Design review: a nanobody against a MarR family regulator from Brevibacillus

The target is a winged helix-turn-helix transcriptional regulator of the MarR family, from Brevibacillus, and the chain modelled here may be only one domain of it. Proteins of this family bind DNA and control transcription.

Target sequence: MPFPSDVLLAISKRMTDSSWEILQILKSKESLAILDLMALSQLKQSKFSTELARLDGAALIEQQKDPKDNRRIFVSINENGLAIMSYRS

The binder is a nanobody of 122 residues, and its residues are numbered sequentially along the chain, not by an antibody scheme.

Starting binder sequence: QVQLQESGGGSVQAGGSLKLSCAASGRDFSIYAMGWFRQAPGQDREFVATILSSGDPYYADSVKGRFTISRDNAKNTGYLQMNSLKPEDTAVYYCAAYVIDPDEGGKPTRYWGQGTQVTVSS

Modelled complex:
């Protein structure tokens, strides 16, 4: 079950345009290698790292190691990330 | 540490074509996405095209239908075929590669090439 609406609303107020765009990319792709996500975001490395940490700290995304290669990390949107998309003002 | 070496830049008349290449070299790296950016004098560097590790390409609106990005994973090389060139395409073109680099603590890192000049005259 996703977070309650008052929690999602509170989180949405701390989102930036860049964090919304990263979520939109992940909604469209379900799961991406972290470096492919960075490339599609068109963000500088430092900005990308900050925004990804924001989304992860808000529990809107999951990060998983590739079972075939533990150096590869995949990022996916979770049920809270999907739910918060309707709160974009 | 990854090094990117660009080639294929030059001067061409409007309507002409150029093909850029970007060869990646180094030790113990895996390339995920590769891309091209460009910078005209006095402007910010702008996105041109990206090809993901899956092979899926993405383009800036200003180049769609005219430019084609590709890659040869066996050679660690990316390419940008530029057709129907216009004077507004004049810029220094930079290759980018998105890699996991042990020297950067294993975090996602974008490396840049040195740039290659493309000049399109009317």
């Amino acid at each position: 079950m996703p977070f309650p609406s008052d929690v999602l609303l509170a989180i949405s107020k701390r989102m930036t345009d860049s964090s919304w765009e990263i979520l939109q990319i992940l909604k469209s792709k379900e799961s991406l290698a972290i470096l492919d996500l960075m490339a599609l975001s068109q963000l500088k490395q430092s900005k990308f790292s900050t925004e990804l940490a924001r989304l992860d700290g808000a529990a809107l995304i999951e990060q998983q190691k590739d079972p075939k290669d533990n150096r590869r990390i995949f990022v996916s949107i979770n049920e809270n990330g999907l739910a918060i998309m309707s709160y974009r003002s | 540490q990854v090094q990117l070496q660009e080639s294929g830049g030059g001067s061409v008349q409007a309507g002409g074509s150029l093909k850029l290449s970007c060869a990646a070299s180094g030790r113990d790296f895996s390339i995920y996405a590769m891309g091209w950016f460009r910078q005209a004098p006095g402007q910010d560097r702008e996105f041109v095209a990206t090809i993901l590790s899956s092979g899926d390409p993405y383009y800036a609106d200003s180049v769609k239908g005219r430019f084609t990005i590709s890659r040869d994973n066996a050679k660690n090389t990316g390419y940008l075929q530029m057709n129907s060139l216009k004077p507004e395409d004049t810029a220094v073109y930079y290759c980018a590669a998105y890699v996991i680099d042990p020297d950067e603590g294993g975090k996602p890192t974008r490396y840049w090439g040195q740039g290659t000049q493309v000049t399109v005259s009317s």

The site addressed by the starting design lies mostly on helices of the target. Its centre is nonpolar, formed by I34, L35, M38, A39 and L40, and polar or charged groups surround it: K29, D36, Q42 and Q45. In the starting model, the binder's Y98 and I100 in CDR3 met L35, with Y98 also reaching M38 and A39. P108 and T109, later in the same loop, sat near Q45. From CDR2, S53 hydrogen-bonded to D36, L52 lay against D36 and L40, and Y58 contacted K29 and L40. Y32 in CDR1 touched L35, and the framework residue F47 touched Q42.

Structures and verdicts alike were computed, and no experiment stands behind either. Whether any of these designs really binds is unknown. Each trial changed the template, meaning the best-ranked design up to that point.

Trial 1 carried the substitution Y98H, in CDR3. Once it was introduced, the interaction between binder and target was predicted to weaken greatly. Y98 had rested against the target's L35, M38 and A39, and with histidine the model no longer gave a trustworthy placement of the binder. Histidine is smaller and more polar than tyrosine, which probably suits this nonpolar patch less well. The starting design remained the template.

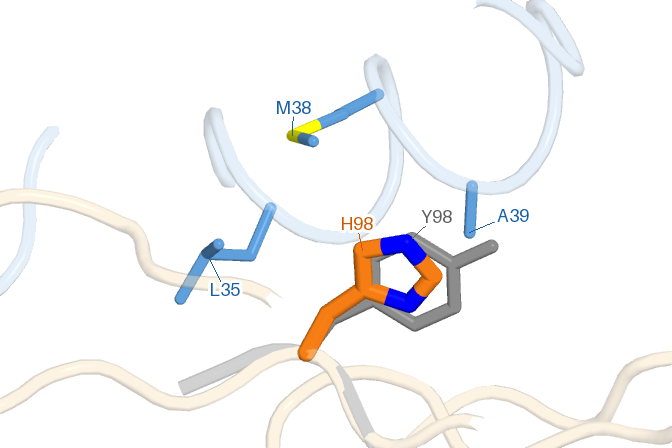
Close-up of Y98H, the variant laid onto the earlier design's pose, with target residues L35, M38 and A39; the old side chain is gray, the new one orange and the target's residues blue. Here and below, any dashes link polar atoms that lie close in one sampled model; a bond that most other predictions lack is treated as absent in the text.

Trial 2 carried S53Y/T109V, one substitution in CDR2 and one in CDR3. Scored against the template, the variant's predicted binding was judged worse. S53 had hydrogen-bonded to the target's D36 through both its backbone and its side chain, while T109 had lain against Q45. Neither set of contacts could be read with confidence afterwards. Tyrosine is much bulkier than serine, and valine lacks threonine's hydroxyl, but the pair was tested together and the loss cannot be assigned to either. The template was unchanged.

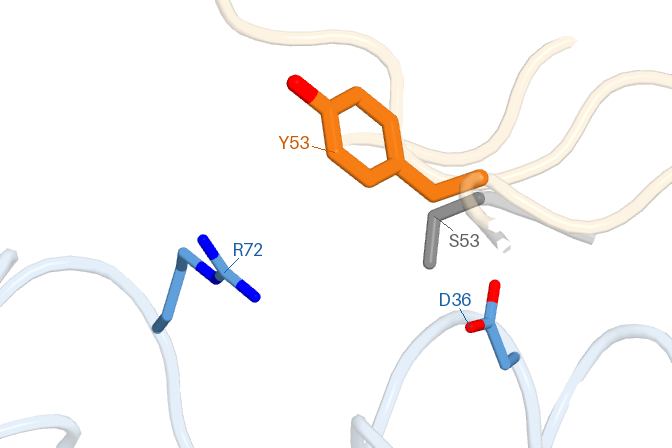
Close-up of S53Y, with target residues D36 and R72.

Trial 3 carried G105S, in CDR3. Checked in silico, it looked like a wash. Position 105 had no steady contact with the target before or after, so a small hydroxyl there had little to act on directly. Elsewhere in the new model, the binder's Y32 gained a hydrogen bond to the target's R72, a loop residue, and the backbone of the binder's A33 gained one to D36. Those additions brought no predicted advantage, and the template stayed as it was.

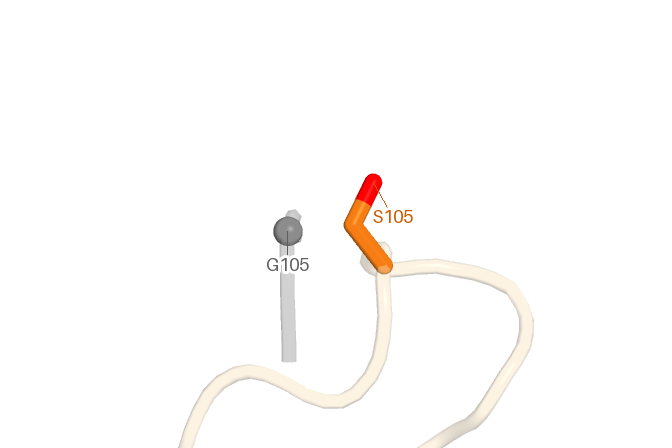
Close-up of G105S, the old binder laid onto the new pose, with no target residue close enough to be drawn.

Trial 4 carried R110Y, near the end of CDR3. The variant was predicted to lose a great deal of affinity for the target. R110 had made only slight contact with the target's M38, L43, K44 and Q45, and the model with tyrosine offered no dependable arrangement to compare. Contacts so light do not account for a drop of this size, and the cause remains open. The template still carried R110.

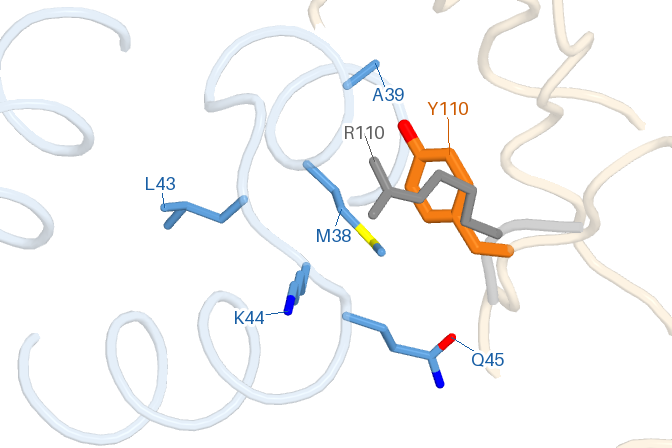
Close-up of R110Y, the variant laid onto the earlier design's pose, with target residues M38, A39, L43, K44 and Q45.

Trial 5 carried Y98N, returning to the CDR3 position of the first trial. With asparagine introduced, the interaction was predicted to weaken, though the verdict was less severe than for histidine. The tyrosine's contacts with the target's L35, M38 and A39 were again replaced by a model too uncertain to interpret. Asparagine is small, polar and not aromatic, so it probably offers this greasy surface little to hold. The template kept Y98.

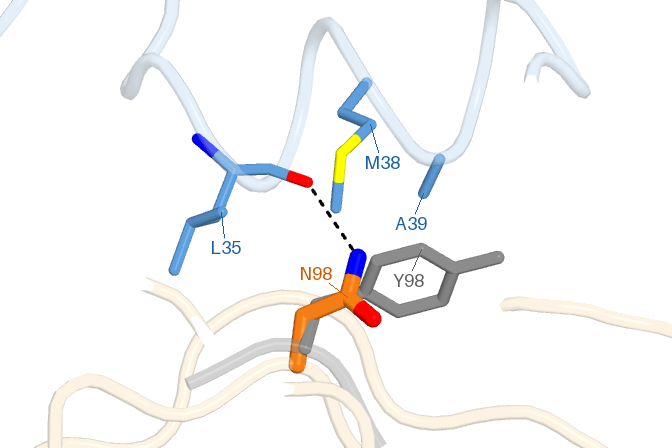
Close-up of Y98N, with target residues L35, M38 and A39.

Trial 6 carried Y58R/Y98M, in CDR2 and CDR3. Scored against the template, its predicted binding was judged far worse. Y58 had hydrogen-bonded to the target's K29 and also lain against K29 and L40, while Y98 had covered L35, M38 and A39. No reliable pose showed what replaced them. Arginine would bring a positive charge near the positively charged K29, a plausible source of repulsion, but methionine changed the other site at the same time, so the two effects cannot be separated. The template did not change.

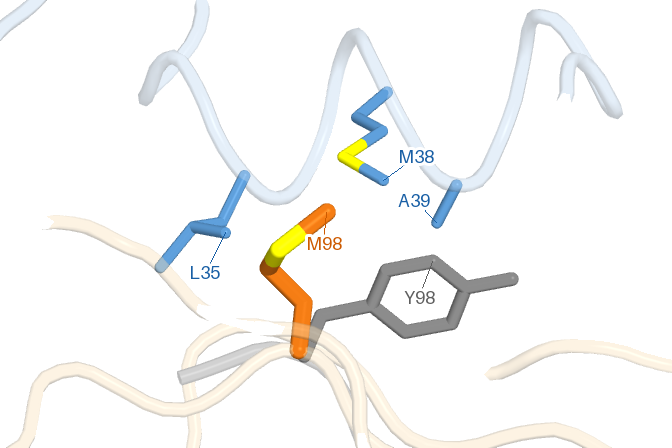
Close-up of Y98M, the variant laid onto the earlier design's pose, with target residues L35, M38 and A39.

Trial 7 carried I100G/T109G, both in CDR3. Checked in silico, the pair looked like a binder upgrade. I100 had rested on the target's L35 and T109 on Q45; the glycines kept only light contact, G100 with L35 and G109 with L35, M38 and Q45. The backbone of the binder's A33 gained a hydrogen bond to D36. Glycine is small and flexible, which may have let the loop settle differently, but this trial does not show which substitution mattered. Both were carried forward in the new template.

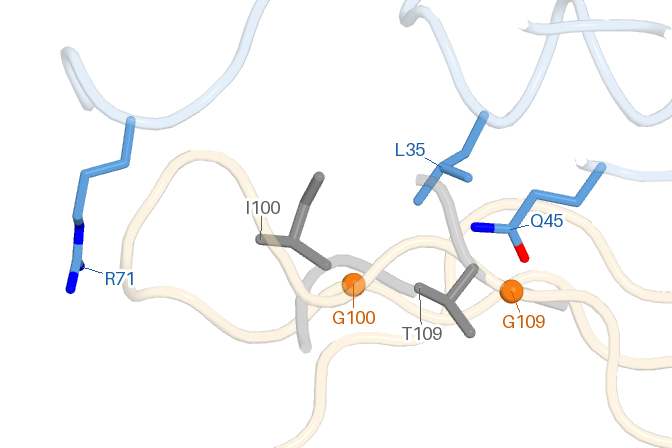
Close-up of I100G/T109G, with target residues L35, Q45 and R71.

Trial 8 carried Y32Q, in CDR1. The variant was predicted to keep the affinity of the template. Y32 had by then been in contact with the target's A33, L35 and R72. Glutamine still touched L35, and its side chain hydrogen-bonded to the backbone of R71. The binder's D28 also formed a salt bridge with R71, while the backbone hydrogen bond from the binder's A33 to D36 disappeared. These gains and losses may roughly cancel. The template kept Y32.

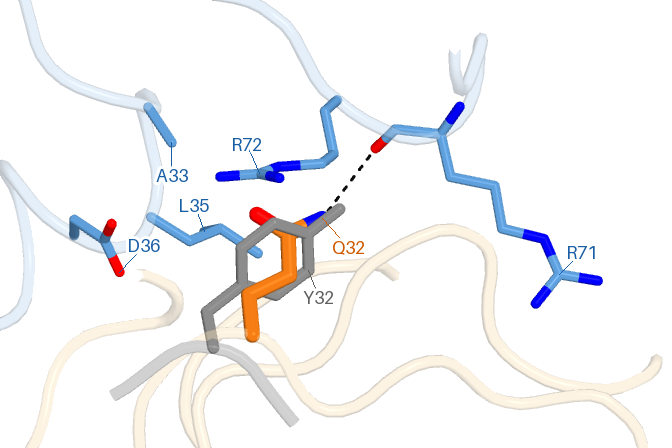
Close-up of Y32Q, with target residues A33, L35, D36, R71 and R72.

Trial 9 carried S53Y, in CDR2, this time alone. Once it was introduced, the interaction was predicted to weaken. The backbone hydrogen bond to the target's D36 survived, but the one made by the serine side chain did not, and the tyrosine lay against R72 instead. F47 of the binder also lost its contact with Q42. Serine's small polar side chain seems to suit this spot beside D36 better than a bulky aromatic one. The template kept S53.

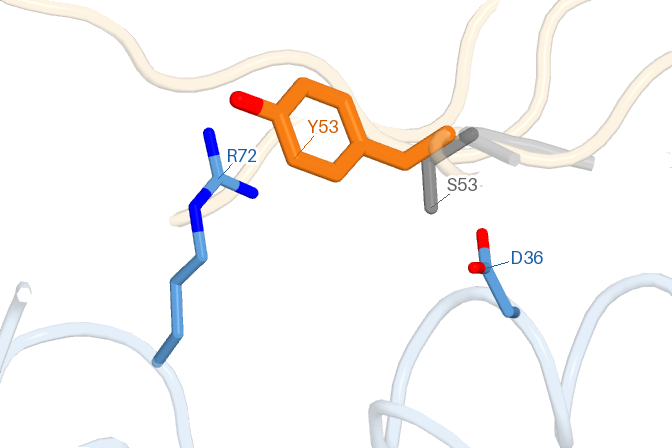
Close-up of S53Y, with target residues D36 and R72.

Trial 10 carried S53N/G106Y, in CDR2 and CDR3. Scored against the template, its predicted binding was judged far worse. S53 had held both hydrogen bonds to the target's D36, whereas G106 had no steady contact with the target. The variant's model was too uncertain to show what either new residue did. Asparagine is polar but larger than serine, and tyrosine adds great bulk where glycine had none; either change, or both, could lie behind the result. The template stood.

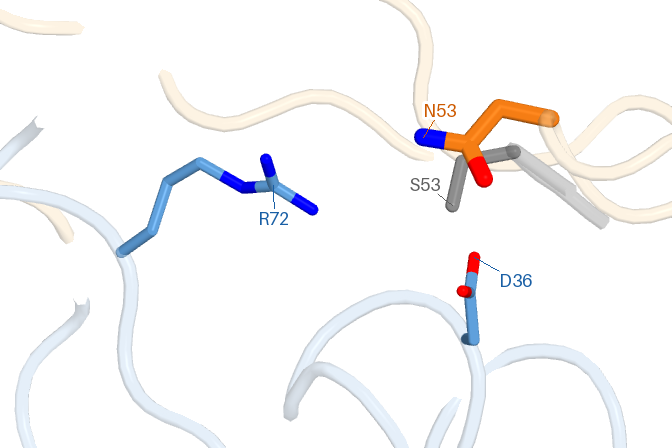
Close-up of S53N, with target residues D36 and R72.

Trial 11 carried G100L, in CDR3. Checked in silico, it looked like a binder upgrade. G100 had only grazed the target's L35, and the leucine lay against R71 in the loop nearby. A larger nonpolar side chain probably buries more surface here than glycine can. Leucine was not compared directly with the original isoleucine, so the result speaks only for leucine over glycine. L100 entered the template, alongside G109.

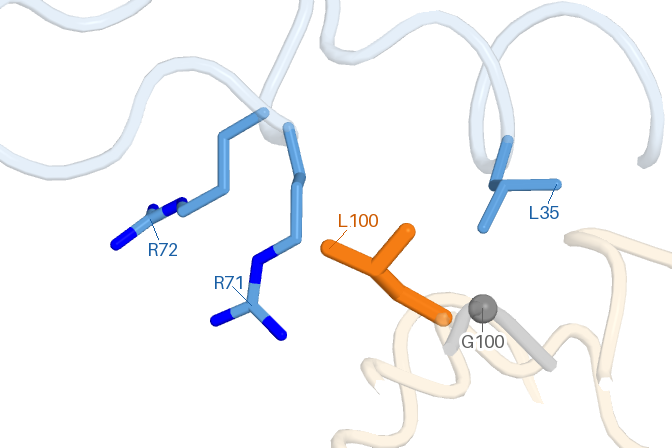
Close-up of G100L, with target residues L35, R71 and R72.

Trial 12 carried V99F, next door in CDR3. The variant was predicted to lose a great deal of affinity. Position 99 touched the target's L35 only lightly, with valine and phenylalanine alike. L100 gained contact with L35, but Y32 lost its contact with the target's A33, and the binder's A33 lost its backbone hydrogen bond to D36. Phenylalanine's extra bulk may have disturbed the loop, though these modest shifts do not fully explain so large a fall. The template kept V99.

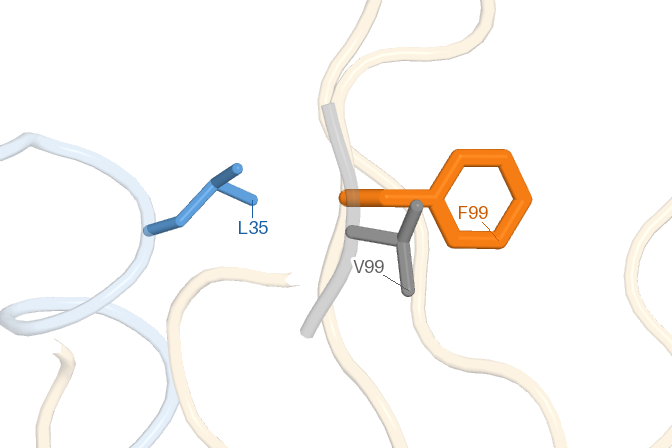
Close-up of V99F, with target residue L35.

Trial 13 carried I31T, in CDR1. With threonine introduced, the interaction between binder and target was predicted to strengthen. I31 had made no steady contact, while T31 reached the target's R72. The binder's D28 formed a salt bridge with R71, L100 met L35, and P108 met I34. In exchange, Y32 gave up its contacts with the target's A33 and L35, and the backbone hydrogen bond from the binder's A33 to D36 was lost. A smaller, polar side chain probably sits more easily beside charged arginines than isoleucine does. T31 was carried forward.

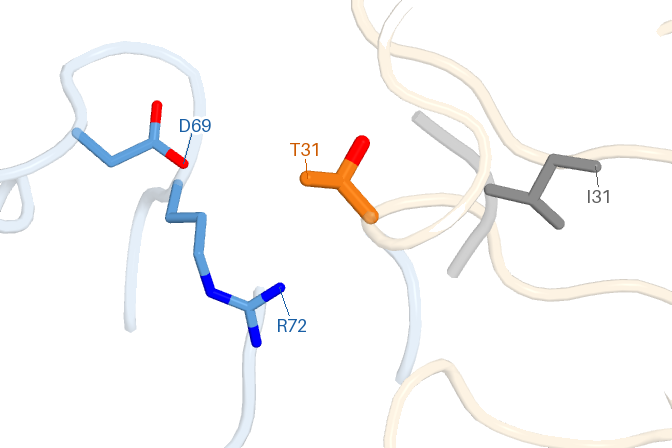
Close-up of I31T, with target residues D69 and R72.

Trial 14 carried Y98D, in CDR3. Scored against the template, its predicted binding was judged far worse. Aspartate still touched the target's L35 and M38 but no longer reached A39, which tyrosine had also covered. Placing a negative charge against nonpolar side chains is likely to be costly, even with some contact preserved. The template kept Y98.

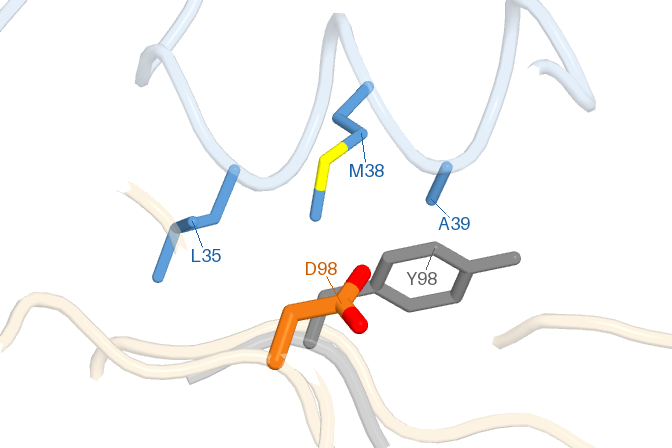
Close-up of Y98D, with target residues L35, M38 and A39.

Trial 15 carried S53P, in CDR2. Checked in silico, it looked like a severe binder downgrade. Serine had hydrogen-bonded to the target's D36 with both backbone and side chain, and the proline model gave no arrangement worth relying on. Proline's side chain is nonpolar and cannot replace the serine's hydrogen bond, which probably contributed. The template kept S53.

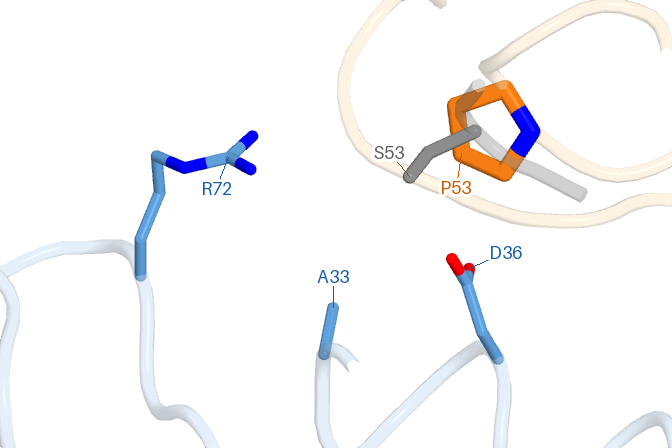
Close-up of S53P, with target residues A33, D36 and R72.

Trial 16 carried S30D, in CDR1. The variant was predicted to gain affinity for the target. S30 had only brushed R72, whereas D30 formed a salt bridge with R71, and the neighbouring T31 also came into contact with R71. Opposite charges attract, so an acidic side chain is a natural partner for this arginine. D30 joined the template, and no further trial followed.

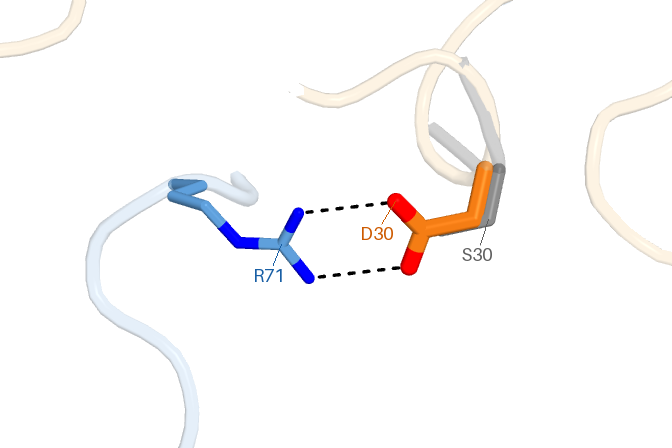
Close-up of S30D, with target residue R71.

The best design overall was therefore the one from trial 16. It differs from the start by S30D/I31T/I100L/T109G, and its binding was predicted to be far better than the starting design's, with a confidently modelled interface.

Final binder sequence: QVQLQESGGGSVQAGGSLKLSCAASGRDFDTYAMGWFRQAPGQDREFVATILSSGDPYYADSVKGRFTISRDNAKNTGYLQMNSLKPEDTAVYYCAAYVLDPDEGGKPGRYWGQGTQVTVSS

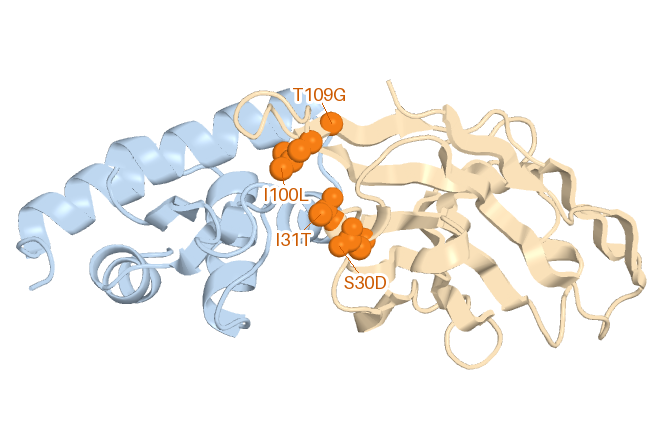
The whole final complex, with the target in pale blue, the binder in pale orange and the side chains that differ from the start as orange spheres.

Taken together, the predictions favor a binder that covers the target's nonpolar helical patch and answers the charges around it. Position 98 matters most clearly. Tyrosine there spans L35, M38 and A39, and histidine, asparagine and aspartate were each predicted to be worse on their own. Methionine also appeared in a losing variant, but only alongside Y58R. The predictions therefore favor keeping a large aromatic side chain at 98 and avoiding small, polar or charged replacements.

At position 53 they favor serine, small and able to hydrogen-bond to D36. Tyrosine and proline each lost when tested alone; asparagine was tried only together with G106Y, so its own effect is unsettled.

Facing R71 and R72, the predictions favor polar and acidic residues in CDR1: threonine over isoleucine at 31, and aspartate over serine at 30. D28 pairs with R71 in the final model too, but its salt bridge also appeared in Y32Q without any predicted gain, so one such contact does not guarantee a better design.

In CDR3, leucine was favored over glycine at 100, valine over phenylalanine at 99, and arginine over tyrosine at 110, the last for reasons the contacts leave unclear. Glycine at 109 arrived with a second change, so its own value is unproven. Serine at 105 and glutamine at 32 made little predicted difference in the templates where they were tried.

F47 against Q42, L52 against D36 and L40, and P108 with its backbone hydrogen bond to Q45 feature in both the first and last models. None of the three was ever substituted, so they are sensible to keep but untested. Y58, which bonds to K29 and lies against L40, was changed only together with Y98. Keeping it is reasonable, and placing a positive charge beside K29 is best treated with caution.